# An antibody Fv against a Caulobacter chemoreceptor zinc-binding protein

The target is a chemoreceptor zinc-binding domain-containing protein from Caulobacter. Its site spans two helices and the adjoining loops, combining nonpolar surface with charged side chains.

Target sequence: MDFLEQTQFHNRICDTLETAMADGRTVDAAAVRAERTCAAGQWLHGEGHRRMPGSHLHLHCLEAHRDFHRIAGQVADQINRGAVADARRAVRNGGALAGAKADLAAAFRKLRVAMETSAG

Starting Fv: VH: QVQLVQSGAEVKKPGASVKVSCKASGYTFLYYAIHWVRQAPGQGLEWMGYINPFSGETNYHQNFKDRVTMTRDTSISTAYMELSRLRSDDTAVYYCARPNEPFLLLSPFDPWGQGTTVTVSS VL: DIVMSQSPSSLSASVGDRVTITCKSSQSLYSRESGSNYLAWYQQKPGKSPKLLIYWASTRASGVPDRFSGSGSGTDFTLTISSLQPEDFATYYCQQTYRGVTFGQGTKLEIK

Co-folded model of the target and the binder:
Amino acid sequence: MDFLEQTQFHNRICDTLETAMADGRTVDAAAVRAERTCAAGQWLHGEGHRRMPGSHLHLHCLEAHRDFHRIAGQVADQINRGAVADARRAVRNGGALAGAKADLAAAFRKLRVAMETSAG
Amino acid sequence: QVQLVQSGAEVKKPGASVKVSCKASGYTFLYYAIHWVRQAPGQGLEWMGYINPFSGETNYHQNFKDRVTMTRDTSISTAYMELSRLRSDDTAVYYCARPNEPFLLLSPFDPWGQGTTVTVSS
Amino acid sequence: DIVMSQSPSSLSASVGDRVTITCKSSQSLYSRESGSNYLAWYQQKPGKSPKLLIYWASTRASGVPDRFSGSGSGTDFTLTISSLQPEDFATYYCQQTYRGVTFGQGTKLEIK
Repeated sequence: MDFLEQTQFHNRICDTLETAMADGRTVDAAAVRAERTCAAGQWLHGEGHRRMPGSHLHLHCLEAHRDFHRIAGQVADQINRGAVADARRAVRNGGALAGAKADLAAAFRKLRVAMETSAG
Repeated sequence: QVQLVQSGAEVKKPGASVKVSCKASGYTFLYYAIHWVRQAPGQGLEWMGYINPFSGETNYHQNFKDRVTMTRDTSISTAYMELSRLRSDDTAVYYCARPNEPFLLLSPFDPWGQGTTVTVSS
Repeated sequence: DIVMSQSPSSLSASVGDRVTITCKSSQSLYSRESGSNYLAWYQQKPGKSPKLLIYWASTRASGVPDRFSGSGSGTDFTLTISSLQPEDFATYYCQQTYRGVTFGQGTKLEIK
């Protein structure tokens, strides 16, 4: 898995939600929420799990990824219901989605470093 | 690369049905709608509707609502458009197209499939 | 449906000319919330599928030459080709995605 590309992809999910919120566009909230559908989710539940059985860093990354998709899906639901103030609060600095995005990026970095260290 | 590849040309008689396939590759199929657009010879582009591959939900233009069925098979990343009770004025090139943004059902189209020529003649 | 009207329906021009094509919508495509206009432009060459040129009225799609530009807001939009090239022979379509999807009737550009 390319951790940088996956960080960029999840950042793009956030950008898409901000665009949808600003424009009043309907978002596919169920697709946003589906954490097992993206490449990172497939890797974390498959190859990543097999390569790092019992790893605290793998488990932490899995949880951060699940939390990101859950929170992003909630923001998508808020946008679709017209709850724009709640959605805007979540995406701003200090908001739930901004925090989940940062936590996921950090978790990806820590897991990448751990995999490079154990290979050496 | 992001790509939509459609099934080959079809010749049909009035009253028949046609089913066109659109196979997606190079991106996460479930994250983007698939739209269908047709173009009669020498004419402009006519939007027919879309399918959300994640849910299977569809949105059809009123002109096609009674005759079109859009489906997908997520296991092979393929969308389908079926048009029934064909008439000679259904002769057209049929395109599938993907929105340029994930998770937004209505956004500009990029890429388009190569098109499928359907000819309806007696 | 929002009706999209293009003009002219066809035109002939020489290599190097500046060409403008207009598109009018029956309803405003402008969102006050985003400040964006839900209008796109496509190029279609004979026997080929359409290619996205411009989206959100003025944003050039990746790989599109800078001689193509879009402008306008609300109901009135313009596609400009600043220095026409031989490969620009095509039909051009505008599209709205504000309420459903509709296309303009097209403008056929012929190179003299």

None of these antibodies has been made or assayed, so structures and binding effects alike are predictions. Numbering is sequential along each chain; H: and L: mark the antibody's heavy and light chains, and unprefixed residues belong to the target.

Initially, CDR-H3 lies against Ile13, Thr16, Ala31 and Val32, CDR-H2 meets Asp28, and CDR-L1 reaches Asp23. Each round mutates the parent, the best design so far.

## CDR-H2 and Asp28

In round 1, H:N52S greatly improves predicted binding and is carried forward. Serine hydrogen-bonds to Asp28 just as asparagine does, but H:Leu104 now also contacts Ala20, and H:Leu105 contacts Val27 and Asp28. The shorter side chain may let CDR-H3 settle closer.

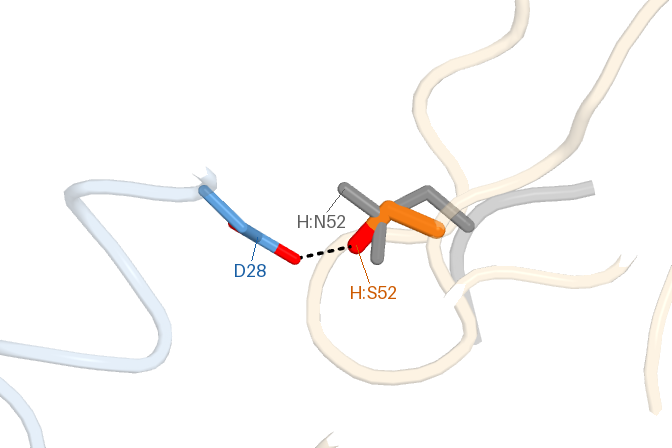
H:N52S beside Asp28, with the old side chain gray, the new one orange and the target blue. Only one of the repeated predictions is pictured each time, with dashes for its possible hydrogen bonds; the text goes by what most predictions agree on, which may be fewer bonds.

Round 2, H:S52R, comes out behind in the prediction. Arginine turns the hydrogen bond to Asp28 into a salt bridge, but CDR-H3 loses its Ala20 and Val27 contacts and a backbone hydrogen bond to Thr26. Small size seems to matter more here than complementary charge.

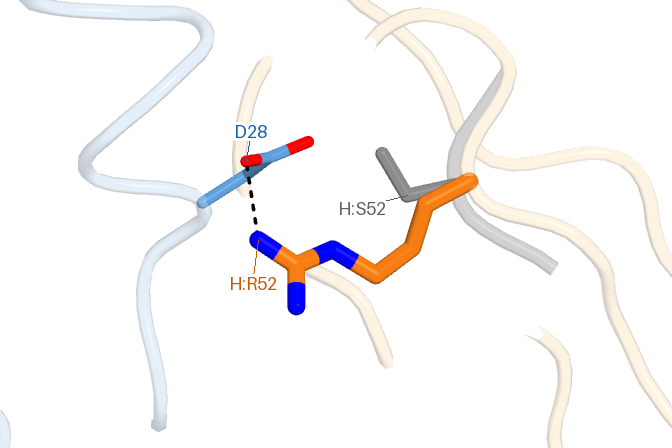
H:S52R beside Asp28.

## The helix around Thr19

Round 3, L:S34L/L:W56T, is expected to reduce affinity. Leucine still touches Thr19 but lacks the serine's hydrogen bonds to the Met21 backbone. L:Trp56 also rests on Thr19, whereas threonine finds no stable contact. Either loss could be responsible.

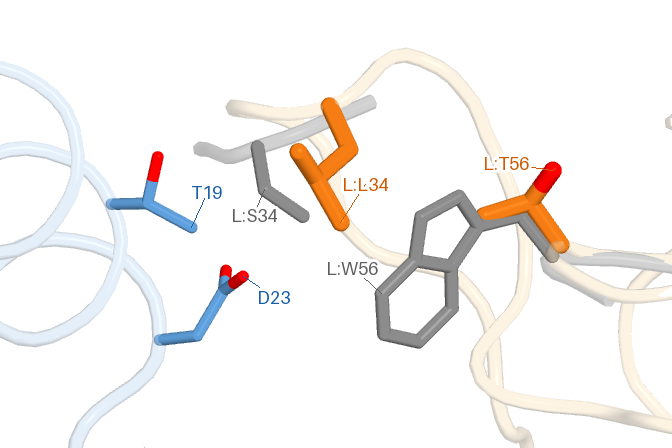
L:S34L/L:W56T near Thr19 and Asp23, with the old binder overlaid on the new pose.

In round 4, H:L104V/L:S34F is predicted to be severely damaging. The shorter valine keeps Thr16 but no longer reaches Ala20, phenylalanine gives up the Met21 hydrogen bonds, and the antibody shifts on the target. The two mutations' effects cannot be separated.

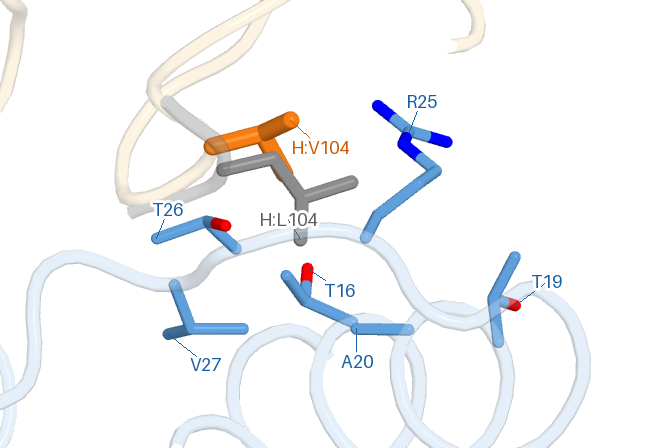
H:L104V among Thr16, Thr19, Ala20 and Arg25.

## The flanks at Ala30 and Asp23

Round 5, H:F54S/L:Y98R, comes out ahead in the prediction and becomes the parent. Serine retains the phenylalanine's contacts with Ala30 and Ala31 but releases Ala34. L:Tyr98 lies against Ala22, whereas arginine only grazes Asp23. Elsewhere, H:Leu104 trades Ala20 for Arg25, and H:Glu101 gains a salt bridge to Arg25. The benefit may therefore be indirect, and neither mutation can claim it alone.

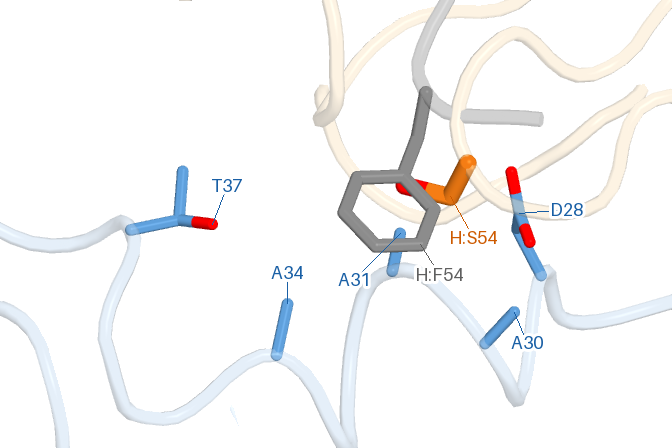
H:F54S near Ala30, Ala31 and Ala34.

## CDR-H3 and the surface around Arg25

With H:L104K in round 6, predicted binding is reduced. Lysine keeps the Thr16 contact but loses Arg25, and both the H:Glu101 salt bridge and the backbone bond from H:Leu105 to Thr26 disappear. A positive charge probably sits poorly beside the target's arginine.

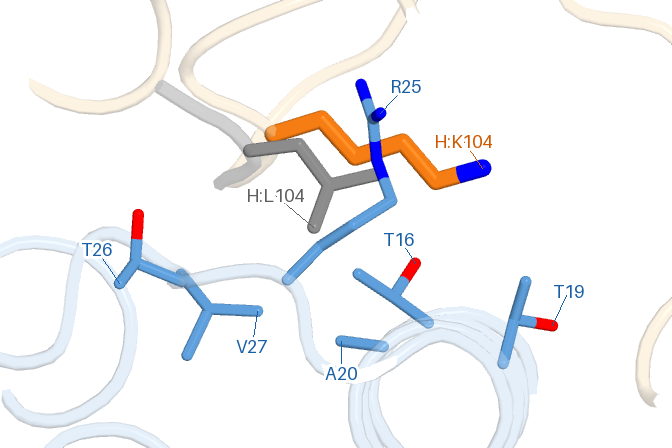
H:L104K near Thr16, Arg25 and Thr26.

Round 7, H:L30Y/H:F103Y/L:R98L, is much less likely to bind, by the model. H:Tyr30 adds Ala34 to the existing Thr37 contact, H:Tyr103 keeps the phenylalanine's partners, and L:Leu98 remains peripheral. Arg25, however, loses both H:Glu101 and H:Leu104. A hydroxyl may also be costly among nonpolar Phe9, Ile13, Ala31 and Val32, although that mutation is not isolated.

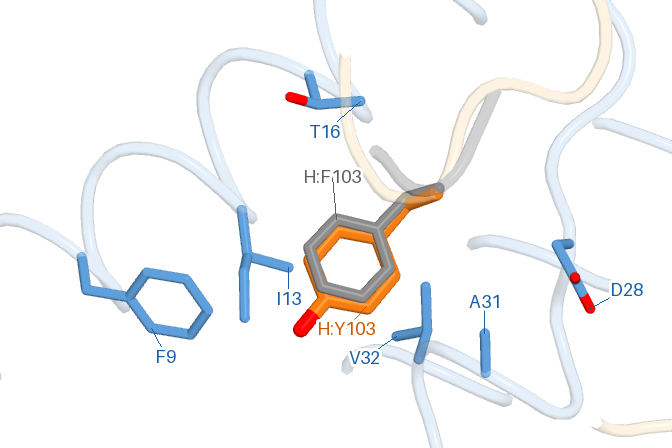
H:F103Y among Phe9, Ile13, Ala31 and Val32.

In round 8, H:L104F/L:S31V/L:S36K is predicted to be advantageous, and all three mutations are carried forward. Where leucine touches Thr16 and Arg25, phenylalanine also covers Thr19 and Ala20. L:Val31 replaces a hydrogen bond to Asp23 with packing, and L:Lys36 brushes Asp23 from a previously unengaged position. The ring's broader coverage is a plausible cause, but the credit belongs to the set.

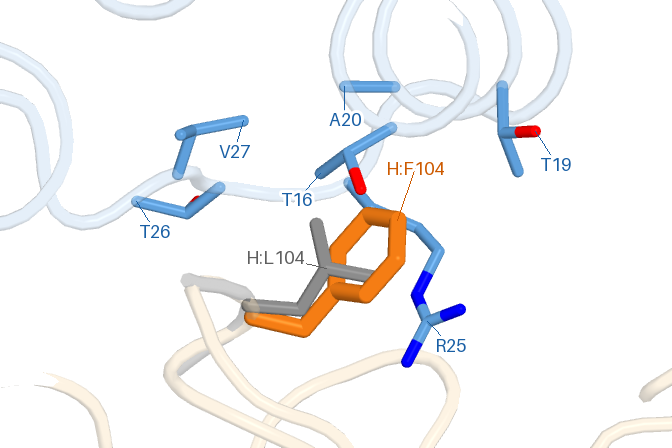
H:L104F among Thr16, Thr19, Ala20 and Arg25.

Round 9, H:F104Y/H:S107W/L:E33V, falls behind this new parent in the prediction. Tyrosine loses Ala20 and Arg25, and the H:Glu101 salt bridge breaks. Tryptophan, despite its bulk, only skims Arg25 as serine does, while valine preserves the Ala22 contact. L:Arg98 gains a backbone hydrogen bond to Arg25 but brings like charges together, which may add to the cost.

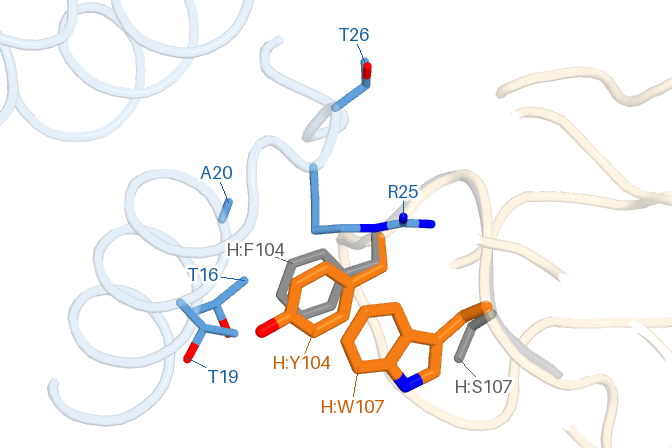
H:F104Y/H:S107W near Thr16, Thr19, Ala20 and Arg25.

## CDR-L1 and Asp23

In round 10, L:V31R leaves predicted binding essentially unchanged, so the parent keeps valine. Arginine still lies against Asp23 and adds a hydrogen bond to its backbone. That bond may only repay the cost of ordering a long, flexible side chain.

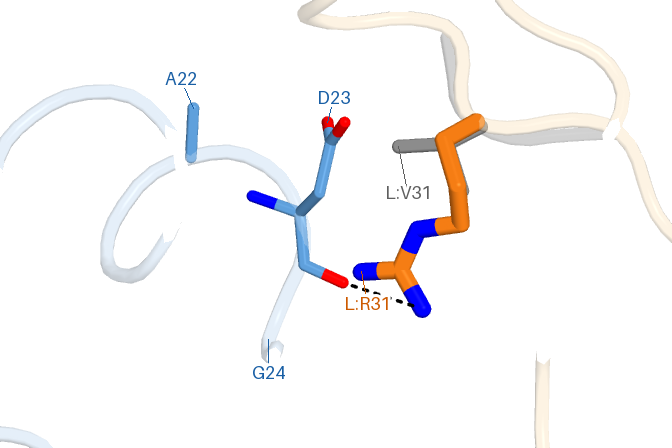
L:V31R beside Ala22, Asp23 and Gly24.

## The heavy-chain loops across the helices

Round 11, H:F104D, is expected to reduce affinity. Aspartate forms its own salt bridge to Arg25, but that of H:Glu101 is lost, along with the ring's packing against Thr16, Thr19, Ala20 and Arg25. Taken with the lysine variant, this suggests that nonpolar coverage suits the position better than either charge.

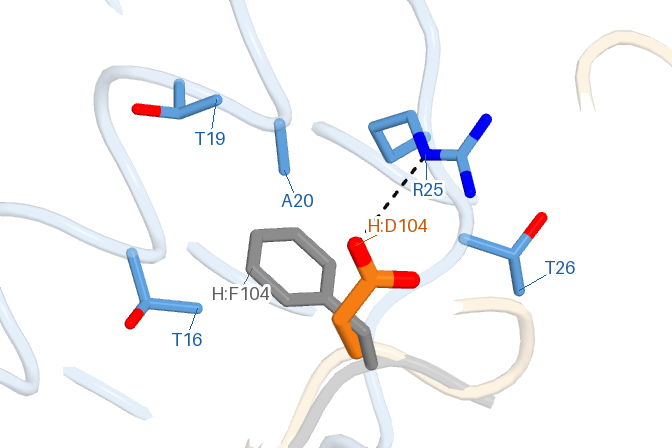
H:F104D near Thr16, Thr19, Ala20 and Arg25.

With H:S54Y/H:F104L in round 12, predicted binding is sharply reduced. Tyrosine regains Ala34 alongside Ala30 and Ala31, but leucine holds only Thr16, and the H:Glu101 salt bridge disappears. Both mutations undo features of earlier gains, restoring a ring at H:54 and removing one at H:104, so either may contribute.

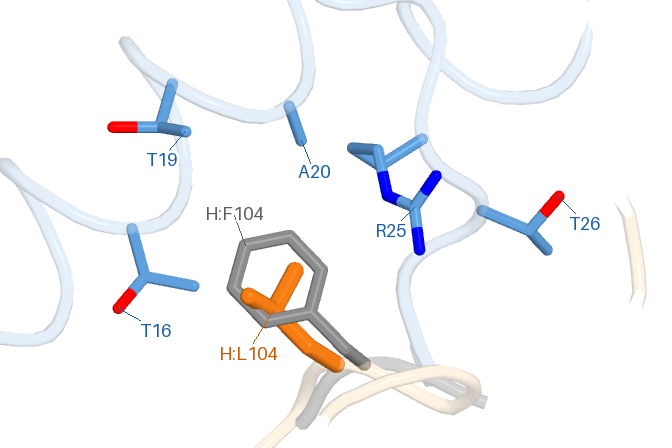
H:F104L beside Thr16, Thr19, Ala20 and Arg25.

Round 13, H:F104Y/L:S34I, comes out far behind in the prediction. This time tyrosine keeps all the phenylalanine's contacts and adds a hydrogen bond to the Thr16 backbone. Isoleucine touches Thr19 but forfeits the hydrogen bond that L:Ser34 makes to Asp23 in this parent. That loss, or the cost of burying a hydroxyl, may matter, though the contacts do not readily explain so large a drop.

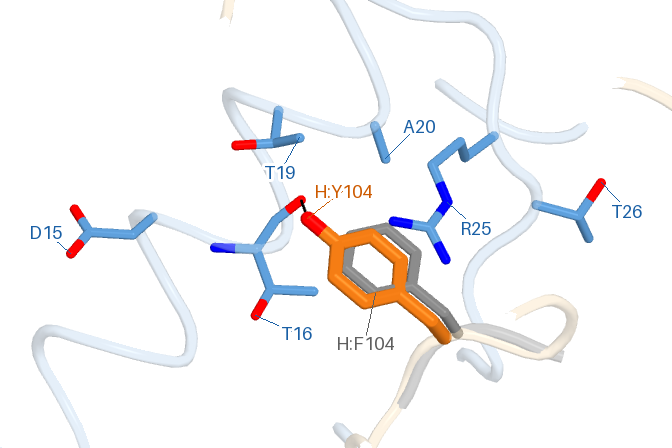
H:F104Y near Asp15, Thr16, Thr19, Ala20 and Arg25.

In round 14, H:S55Y/H:F103L/H:L105D is predicted to be highly damaging. The variant cannot be placed reliably on the target, so its contacts are unknown. In the parent, H:Ser55 scarcely reaches Ala30, whereas H:Phe103 covers the nonpolar patch around Ile13 and H:Leu105 runs along Thr26, Val27 and Asp28. Removing the ring and putting a carboxylate near Asp28 could each disrupt this core.

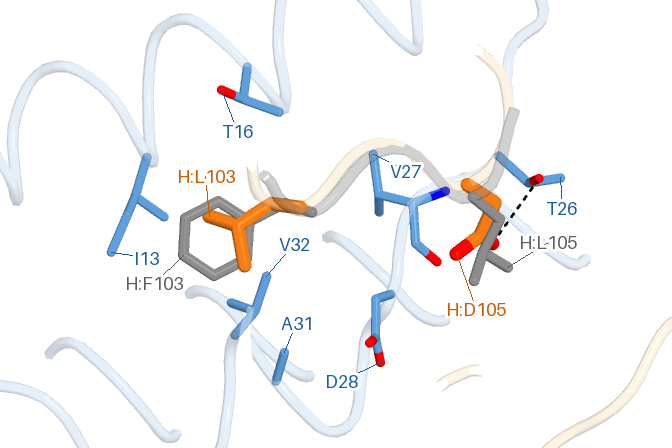
H:F103L/H:L105D with Ile13, Thr26, Val27, Asp28 and Val32.

Round 15, H:Y31H/H:F104P/L:E33N, is less likely to bind, by the model. Histidine keeps Phe9, Thr37 and Cys38 as neighbors, but its hydrogen bond goes to Thr37 instead of the Cys38 backbone. Asparagine stays on Ala22 and adds a bond to its backbone. Proline touches only Thr16, and the antibody moves. The lost packing plausibly outweighs the new polar contacts.

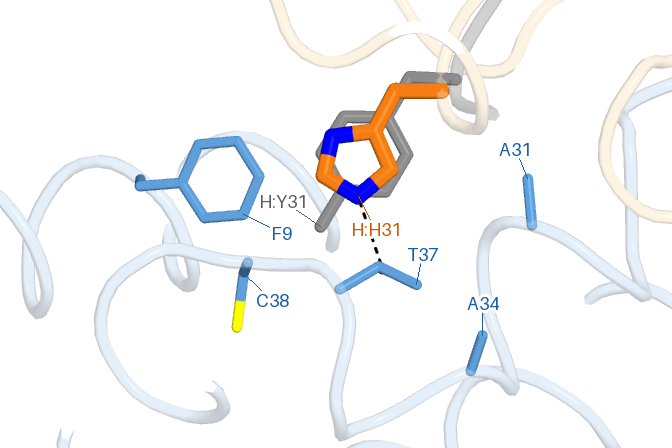
H:Y31H beside Phe9, Thr37 and Cys38.

## The interface as a whole

The best design in the series comes from round 8. It carries H:N52S/H:F54S/H:L104F/L:S31V/L:S36K/L:Y98R and is predicted to bind far better than the start, with a confidently modelled interface.

Final Fv: VH: QVQLVQSGAEVKKPGASVKVSCKASGYTFLYYAIHWVRQAPGQGLEWMGYISPSSGETNYHQNFKDRVTMTRDTSISTAYMELSRLRSDDTAVYYCARPNEPFFLLSPFDPWGQGTTVTVSS VL: DIVMSQSPSSLSASVGDRVTITCKSSQSLYVRESGKNYLAWYQQKPGKSPKLLIYWASTRASGVPDRFSGSGSGTDFTLTISSLQPEDFATYYCQQTRRGVTFGQGTKLEIK

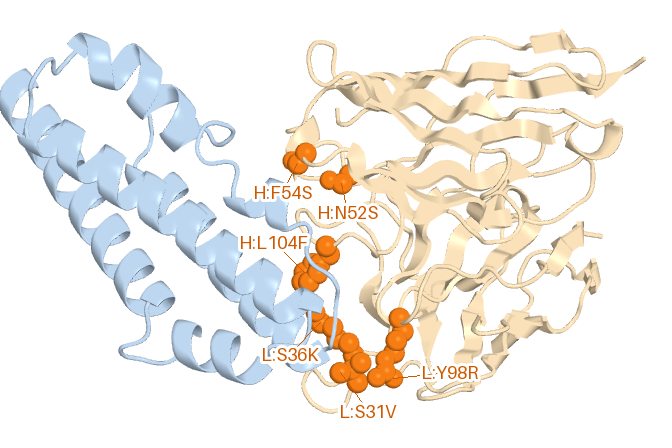
The final complex, with the target pale blue, the binder pale orange and side chains that differ from the start as orange spheres.

The predictions favor a hydrophobic CDR-H3 core: H:Phe103 against Phe9, Ile13, Ala31 and Val32, H:Phe104 across Thr16, Thr19, Ala20 and Arg25, and H:Leu105 along the target loop, secured by backbone hydrogen bonds. Around it they favor a small hydrogen-bonding residue at H:52 for Asp28, a salt bridge from H:Glu101 to Arg25, and hydroxyl partners for Asp23 at L:Ser34 and L:Tyr38. H:Tyr31 covers Thr37 and Cys38, while L:31 accepts valine or arginine.

Single mutations argue against arginine at H:52 and either charge at H:104. Combined mutations suggest, less firmly, avoiding a ring at H:54, bulky nonpolar residues at L:34, and replacement of H:Phe103 or H:Phe104, even by tyrosine. In these models, a new salt bridge does not compensate for lost CDR-H3 packing.